Biochemist: The target is a histidine kinase, possibly just one domain of it.

Target sequence: MKIKIKTVSHEVEESADLYIHEKDEAVDRLVEYLEQDLFRTVTLLCQREEKICRVPSPEIYLIETVNEKQVVHTKEETYETNRRLYELERLLPSNFIRISKSVIMNIDKVRTYTPMLNGLMKVSMINSQVTYISRKYLKEVKDRILEVRHYE

Starting minibinder: SEIVRRFHVILWDLLIGANDNAGDKAALRRIRAELQSYYAELEELERQGVLPREIREIKTSMTAMIREAESLLAQ

The predicted pose of the binder on its target:
């Protein structure tokens, strides 16, 4: 299959045109893979109750350092990883952003941002988890949210 | 919507401004005045029936910031 790649501005919705001889299950899986952005998914190897678990990045809400361990929060479960936050920043897709010294947040899982004049931004996640954006991170997070907003 | 995005940017910029001017009561008074002015604009949009759910949520955030500013100024 011939592939042409053209980059577009953030104001233009990403798209693909497929020219195929026939539609079969393999094409249907490819279409689903593209529609769900699965090619931008990263899977973390984590631990829970001494078991190795594969945690896909779309399931992750927050990652935080607690007592020198990295805790990975999903909708209803938590996992642990040996990866440091700076390593996770490099590995995870661009919808993950460092919001404090101890927390990485998935922008796609945020319900609301509530400004607090003590210099913090309170973040309520879709699953009702709460976290805070630290003063030092406010400008970077604002810029990232505005950049992502052009896609959505 | 563009209206909702505009007010979110306003809230972020006011918070960043407050953080950049921490402890400056004159800056805090200016921020409160701006919040009150934007709140009035949001009330007009709500009266017009523009995005009533989204506008109400933004008003709640601005009310919380106004109350916090009043508390800090009273110290």
């Amino acid at each position: 299959m011939k592939i042409k790649i053209k980059t577009v501005s953030h104001e233009v919705e990403e798209s693909a045109d497929l020219y195929i001889h026939e539609k079969d299950e393999a094409v249907d899986r490819l279409v689903e893979y593209l529609e769900q952005d699965l090619f931008r998914t990263v899977t973390l190897l984590c631990q829970r109750e001494e078991k190795i678990c594969r945690v896909p990045s779309p399931e992750i809400y927050l990652i935080e350092t607690v007592n020198e361990k990295q805790v990975v929060h999903t909708k209803e479960e938590t996992y642990e990883t040996n990866r440091r936050l700076y390593e996770l920043e490099r590995l995870l897709p661009s919808n993950f952003i460092r919001i404090s010294k101890s927390v990485i947040m998935n922008i796609d899982k945020v319900r609301t941002y509530t400004p607090m004049l003590n210099g913090l931004m309170k973040v309520s996640m879709i699953n009702s988890q709460v976290t805070y954006i630290s003063r030092k991170y406010l400008k970077e997070v604002k810029d990232r949210i505005l950049e992502v907003r052009h896609y959505e | 919507s563009e209206i909702v995005r505009r007010f979110h940017v306003i809230l972020w910029d006011l918070l960043i401004g407050a953080n950049d001017n921490a402890g400056d009561k004159a800056a805090l008074r200016r921020i409160r005045a701006e919040l009150q002015s934007y709140y009035a604009e949001l009330e007009e949009l709500e009266r017009q029936g523009v995005l009533p759910r989204e506008i109400r949520e933004i008003k709640t955030s601005m009310t919380a910031m106004i109350r916090e500013a009043e508390s800090l100024l009273a110290q």

Structural biologist: Every structure and binding outcome here is predicted, and none is measured.

Biochemist: The first step is D to G at position 13, in the binder's first helix. The aspartate forms a salt bridge with target K142. Is this variant worth pursuing?

Structural biologist: No, it is predicted to bind worse, and no reliable pose emerges. Glycine gives up the charge pairing and may also loosen the helix.

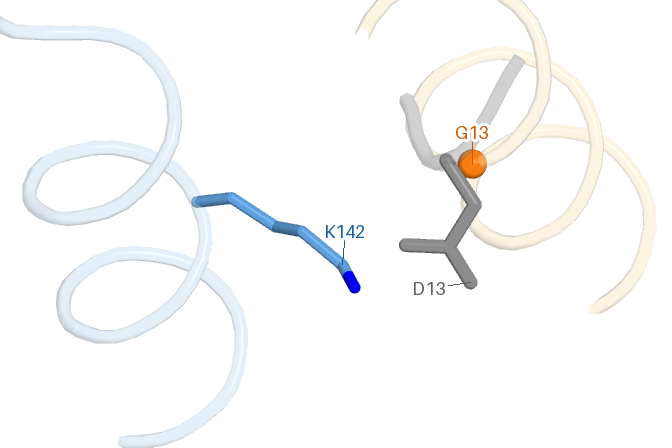
D to G at position 13 beside target K142, with the old side chain gray, the new one orange and target residues blue. These views use one predicted model apiece and draw its polar contacts as dashes; the description keeps to bonds found in a majority of the models.

Biochemist: Binder W12 lies against target Y113, M121, L138, V141, K142 and I145. How would you classify the effect of W to H at position 12?

Structural biologist: Predicted binding decreases, and the binder's placement becomes uncertain. Histidine is probably too polar for this largely hydrophobic patch.

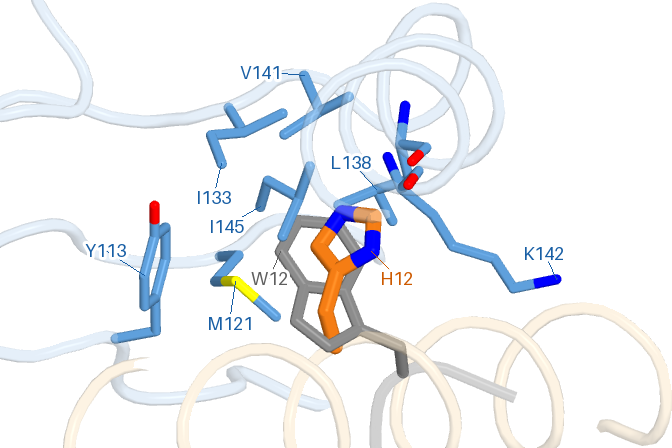
W to H at position 12, among target Y113, M121, L138 and I145.

Biochemist: Binder R5, in the first helix, rests against target R149, another positive charge. Does R to Q at position 5 make a stronger binder?

Structural biologist: No, it is expected to bind about as well. Glutamine grazes target L146, while binder E68 loses contact with target M116 and its hydrogen bond to the L117 backbone. Any relief from repulsion may be small or offset.

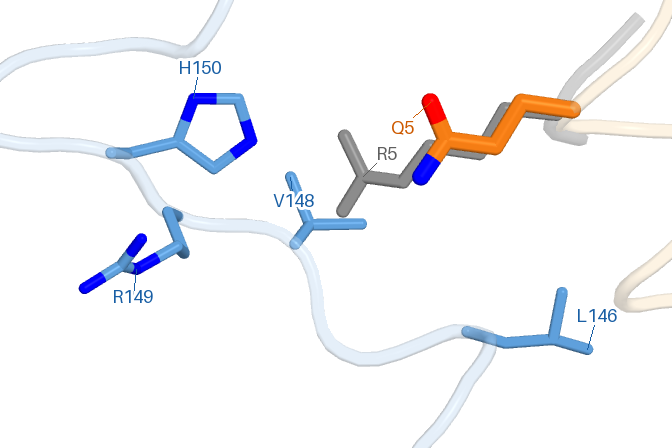
R to Q at position 5, near target L146 and R149.

Biochemist: Binder I16 touches target L138, K139 and K142. How does I to Q at position 16 alter recognition?

Structural biologist: Modelled recognition worsens, with no dependable pose. Isoleucine probably suits the leucine and the lysines' hydrocarbon stems better than a polar amide does.

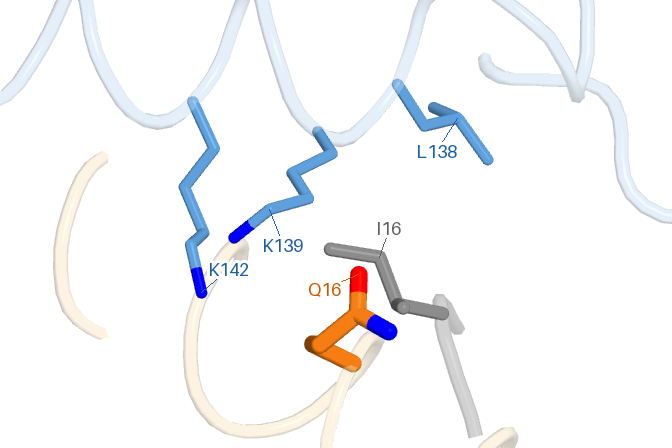
I to Q at position 16, facing target L138, K139 and K142.

Biochemist: Further along that helix, binder N19 leans on target R135 and hydrogen bonds to it. Is N to Q at position 19 worth pursuing?

Structural biologist: No, computed binding is worse, and the docking is unclear. The amide survives, so its longer reach may be what fits poorly.

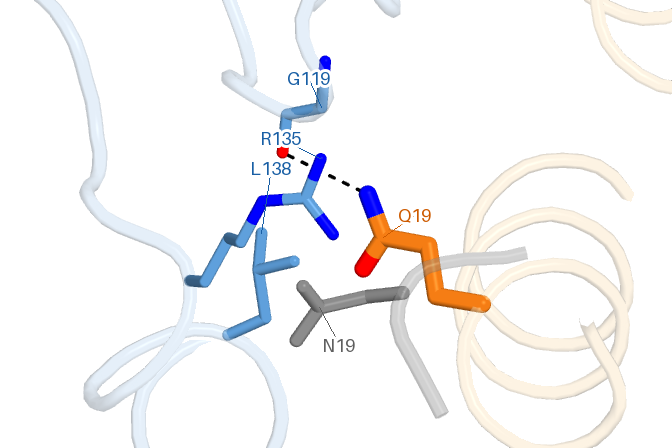
N to Q at position 19, with target G119, R135 and L138.

Biochemist: Back to binder W12, on the hydrophobic patch around target M121. Does W to Y at position 12 leave binding increased, decreased or unchanged?

Structural biologist: Essentially unchanged in the prediction. Tyrosine contacts target M121, L138, K142, I145 and L146 and hydrogen bonds to the L138 backbone, though binder I16 loses touch with that leucine. Its ring seems an adequate nonpolar substitute.

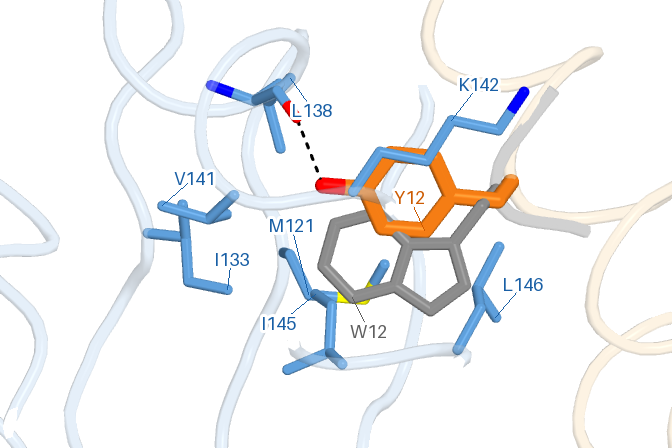
W to Y at position 12, among target M121, L138, K142 and L146.

Biochemist: R to E at position 5 reverses the binder's charge against target R149. Is that a stronger binder?

Structural biologist: No, predicted binding is about the same. Glutamate only brushes target R149, with no salt bridge, so charge here appears to matter little.

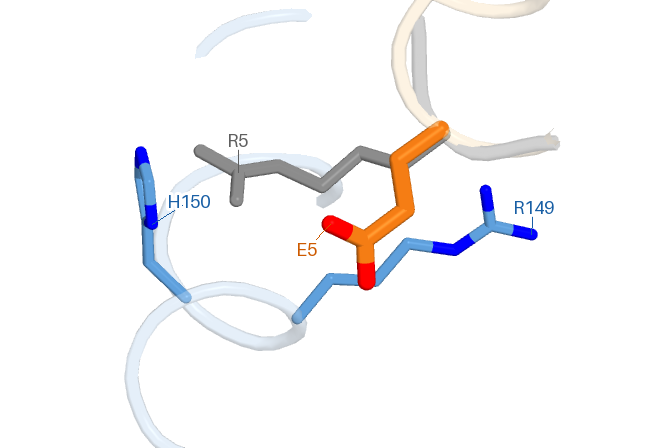
R to E at position 5, near target R149 and H150.

Biochemist: Binder L15, in the first helix, nestles among target P115, G119, M121 and L138. What does L to W at position 15 do to recognition?

Structural biologist: It is predicted to worsen, leaving no trustworthy pose. The indole may be too bulky for that space. The starting design remains the incumbent.

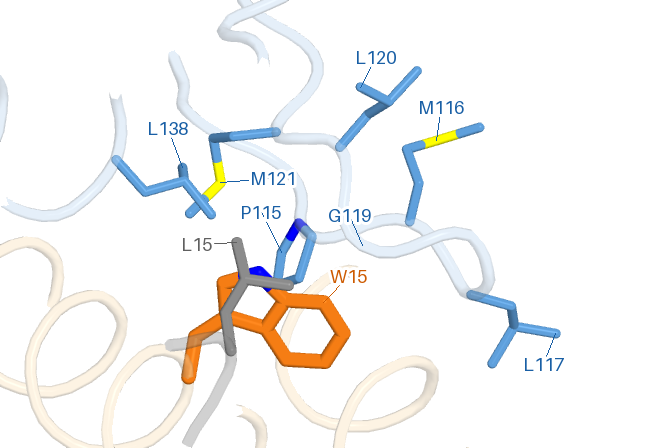
L to W at position 15, among target P115, G119, M121 and L138.

Biochemist: In the third helix, binder E68 contacts target M116 and L117 and hydrogen bonds to the backbone of L117 and N118. Is E to V at position 68 worth pursuing?

Structural biologist: Yes, it is predicted to bind far better and becomes the incumbent. Valine only skims target P115, M116 and L117. Elsewhere, binder N19 gains packing and a backbone hydrogen bond at target G119, binder A64 meets target P115, and binder M65 leaves target L117. A small nonpolar residue may let the binder settle better against this stretch.

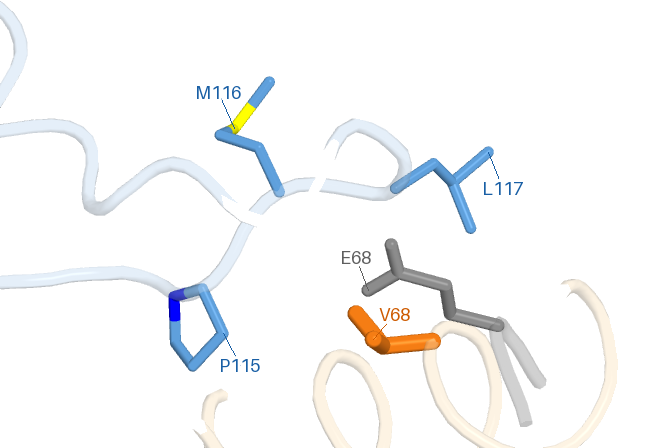
E to V at position 68, by target P115, M116 and L117, with the old binder laid onto the new pose.

Biochemist: With V68 kept, binder A64 touches target P115. How would you classify A to Y at position 64?

Structural biologist: Computed binding decreases. Tyrosine reaches target T114 and P115, but binder L11 loses its contact with that proline. The ring may be crowding out existing packing.

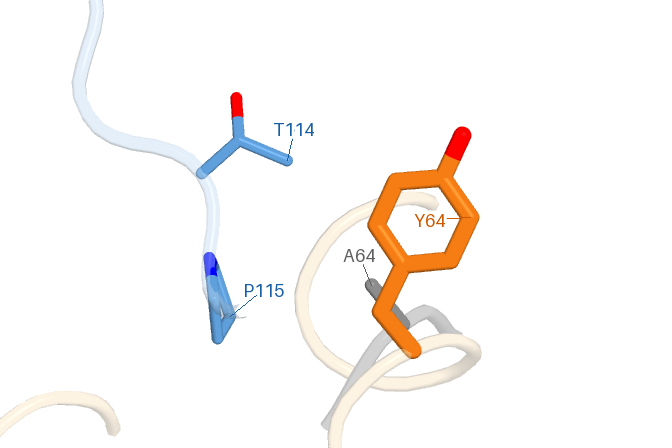
A to Y at position 64, beside target T114 and P115.

Biochemist: Binder N19 now touches target G119 and R135, hydrogen bonding to the glycine's backbone. Does N to S at position 19 strengthen binding?

Structural biologist: No, the variant is modelled as weaker. Serine keeps the hydrogen bond but loses the packing, and the pose shifts. Binder V4 and H8 meet target Y151, and binder L15 meets target Y113, while binder L11 leaves target P115 and binder W12 leaves target M121 and I133. Since glutamine also fares worse, asparagine's length seems to matter.

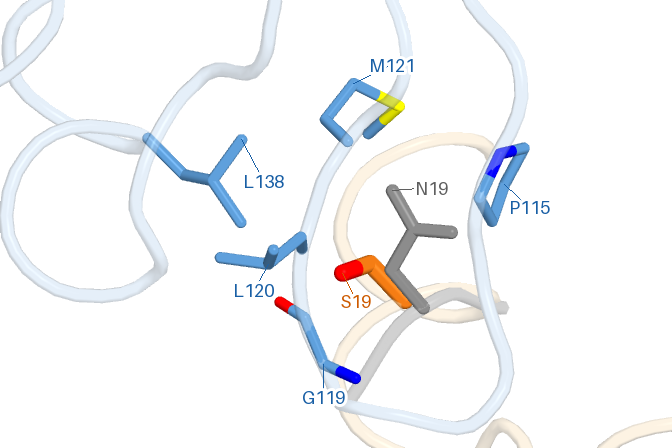
N to S at position 19, near target G119 and M121, with the old binder laid onto the new pose.

Biochemist: Binder S61, in the third helix, lightly touches target Y113 and P115. How does S to Y at position 61 alter recognition?

Structural biologist: Predicted recognition worsens, although tyrosine lies against target T114 and P115. As at position 64, a large ring may hinder close approach.

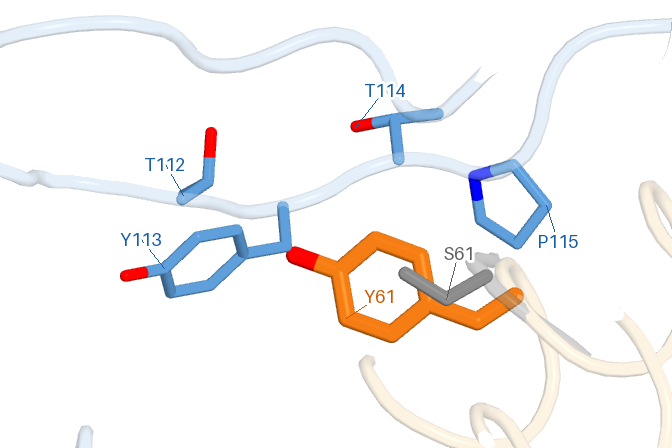
S to Y at position 61, alongside target Y113, T114 and P115.

Biochemist: Binder S1 sits in a terminal loop, without lasting target contact. Is S to Y at position 1 worth pursuing?

Structural biologist: No, it is expected to bind worse. Tyrosine makes no lasting contact either, so the interface offers no explanation.

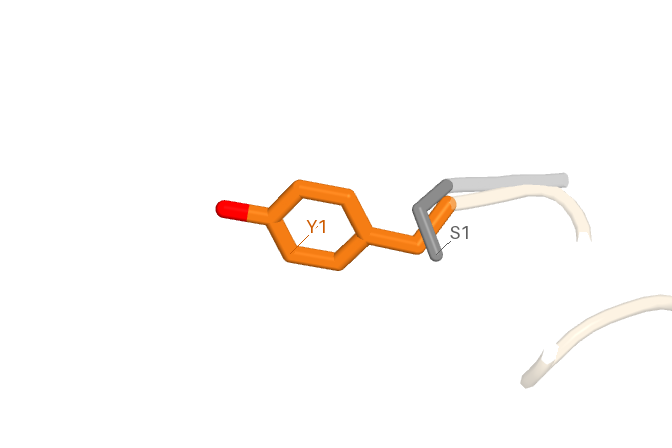
S to Y at position 1, with no target residue close enough to draw.

Biochemist: Take L to S at position 15, where the binder's leucine meets target P115, G119, M121 and L138. Is binding increased, decreased or unchanged?

Structural biologist: Greatly decreased, by prediction. Serine scarcely reaches target P115 and M121, and binder N19 loses its hold on target G119 and R135. Together with the tryptophan result, this suggests a site for a medium-sized hydrophobic residue.

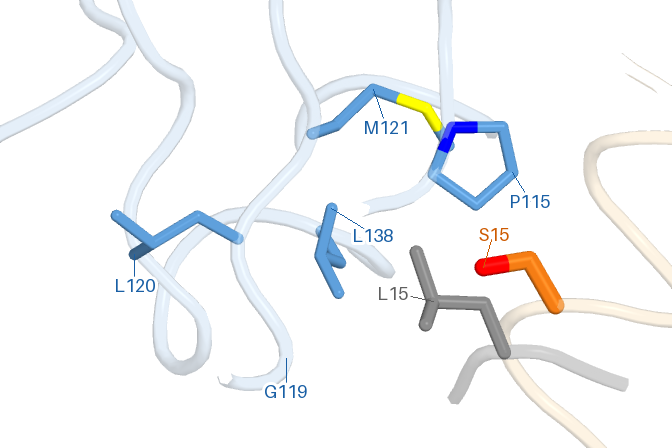
L to S at position 15, among target P115, G119, M121 and L138.

Biochemist: Binder L35, in the second helix, has no consistent contact with the target. Does L to A at position 35 give a stronger binder?

Structural biologist: Yes, it is predicted to be stronger and takes over as the incumbent. Alanine also stays off the target. However, binder H8 and V68 gain packing against target Y113 and M116 respectively, and binder S61 hydrogen bonds to target T114. Binder N19 leaves target R135, and binder A64 leaves target P115. The helices may repack, but the contacts don't establish a cause.

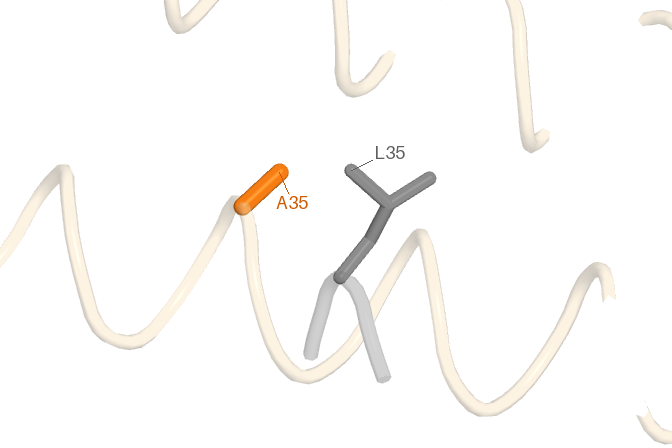
L to A at position 35, with no target residue near enough to show.

Biochemist: With A35 and V68 in place, binder E57 in the third helix rests on target R111 and forms a salt bridge with it. How does E to D at position 57 affect recognition?

Structural biologist: Modelled recognition is about unchanged. Aspartate loses the packing but keeps the salt bridge, suggesting that the extra length is dispensable.

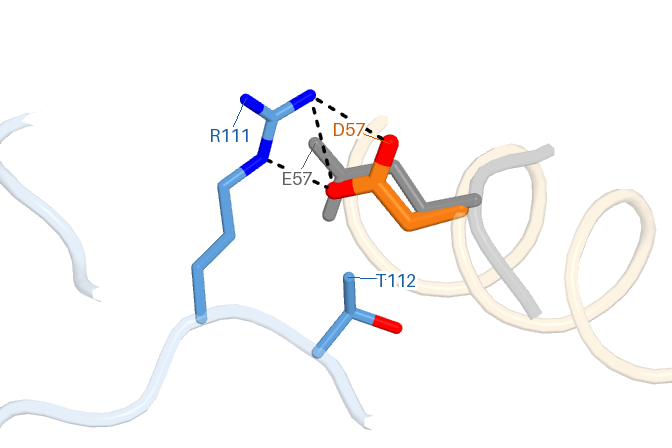
E to D at position 57, beside target R111 and T112.

Biochemist: A turn away, binder R53 just grazes target R111. Is R to I at position 53 worth pursuing?

Structural biologist: Not for binding, which is predicted to stay about level, so the incumbent stands. Isoleucine has no persistent target contact, and the arginine probably contributes little.

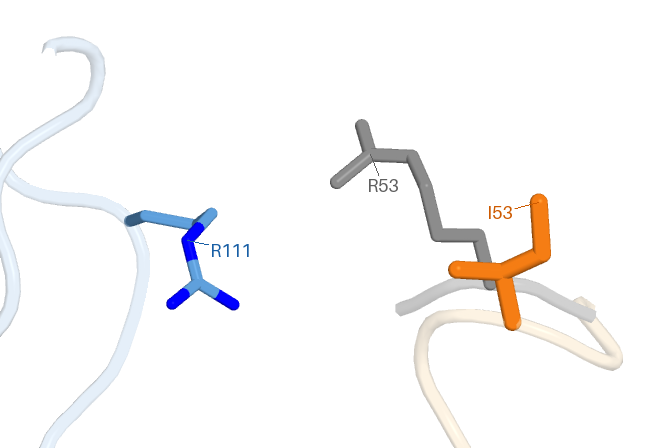
R to I at position 53, near target R111.

Biochemist: In the incumbent, binder W12 contacts target Y113, M121, I133, L138, V141, K142 and I145. How would you classify W to L at position 12?

Structural biologist: Predicted binding increases, and this mutation is kept. Leucine touches target M121, V141 and K142. Binder V9 and D13 gain packing against target K142, and binder E57 against target T112. A compact residue that, unlike histidine, is wholly nonpolar may let the helix sit closer.

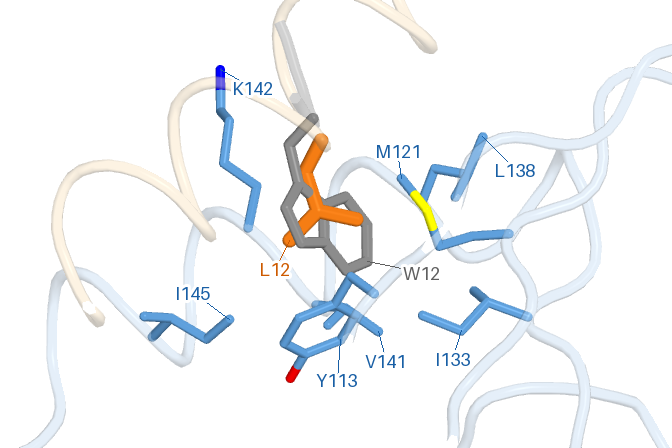
W to L at position 12, among target M121, V141, K142 and neighbouring residues.

Biochemist: Which design comes out best overall?

Structural biologist: The one combining E to V at position 68, L to A at position 35 and W to L at position 12. It is predicted to bind far better than the start, with a confidently modelled interface.

Its sequence: SEIVRRFHVILLDLLIGANDNAGDKAALRRIRAEAQSYYAELEELERQGVLPREIREIKTSMTAMIRVAESLLAQ

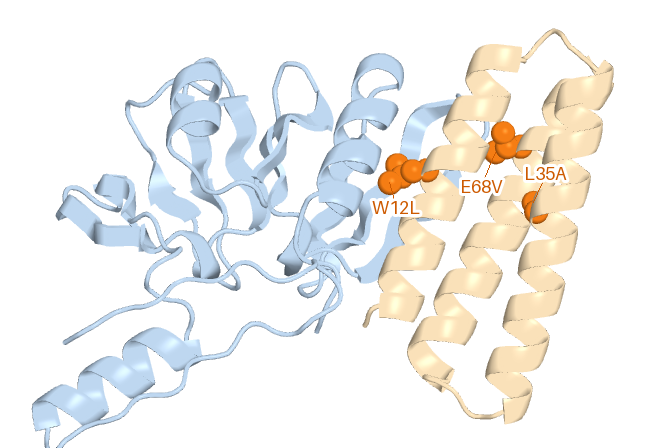
The final complex, with the target pale blue, the binder pale orange and side chains that differ from the start as orange spheres.

Biochemist: So what does this target want from a binder?

Structural biologist: The predictions favor an aliphatic face on the first helix, with binder L12, L15 and I16 covering the patch around target M121, L138 and V141, flanked by binder V9 and L11. At its edges, they favor an aspartate at position 13 to pair with target K142, and an asparagine at position 19 to reach the backbone of target G119.

On the third helix, they favor small residues at positions 61 and 64, and valine over glutamate at 68, along the target stretch from Y113 to L117. Either acidic residue at position 57 can pair with target R111. Away from the interface, alanine is preferred to leucine at position 35.

They disfavor glycine at binder position 13, histidine at 12, glutamine at 16, a much larger or a small polar residue at 15, a longer or shorter side chain at 19, and bulky rings at 61 and 64.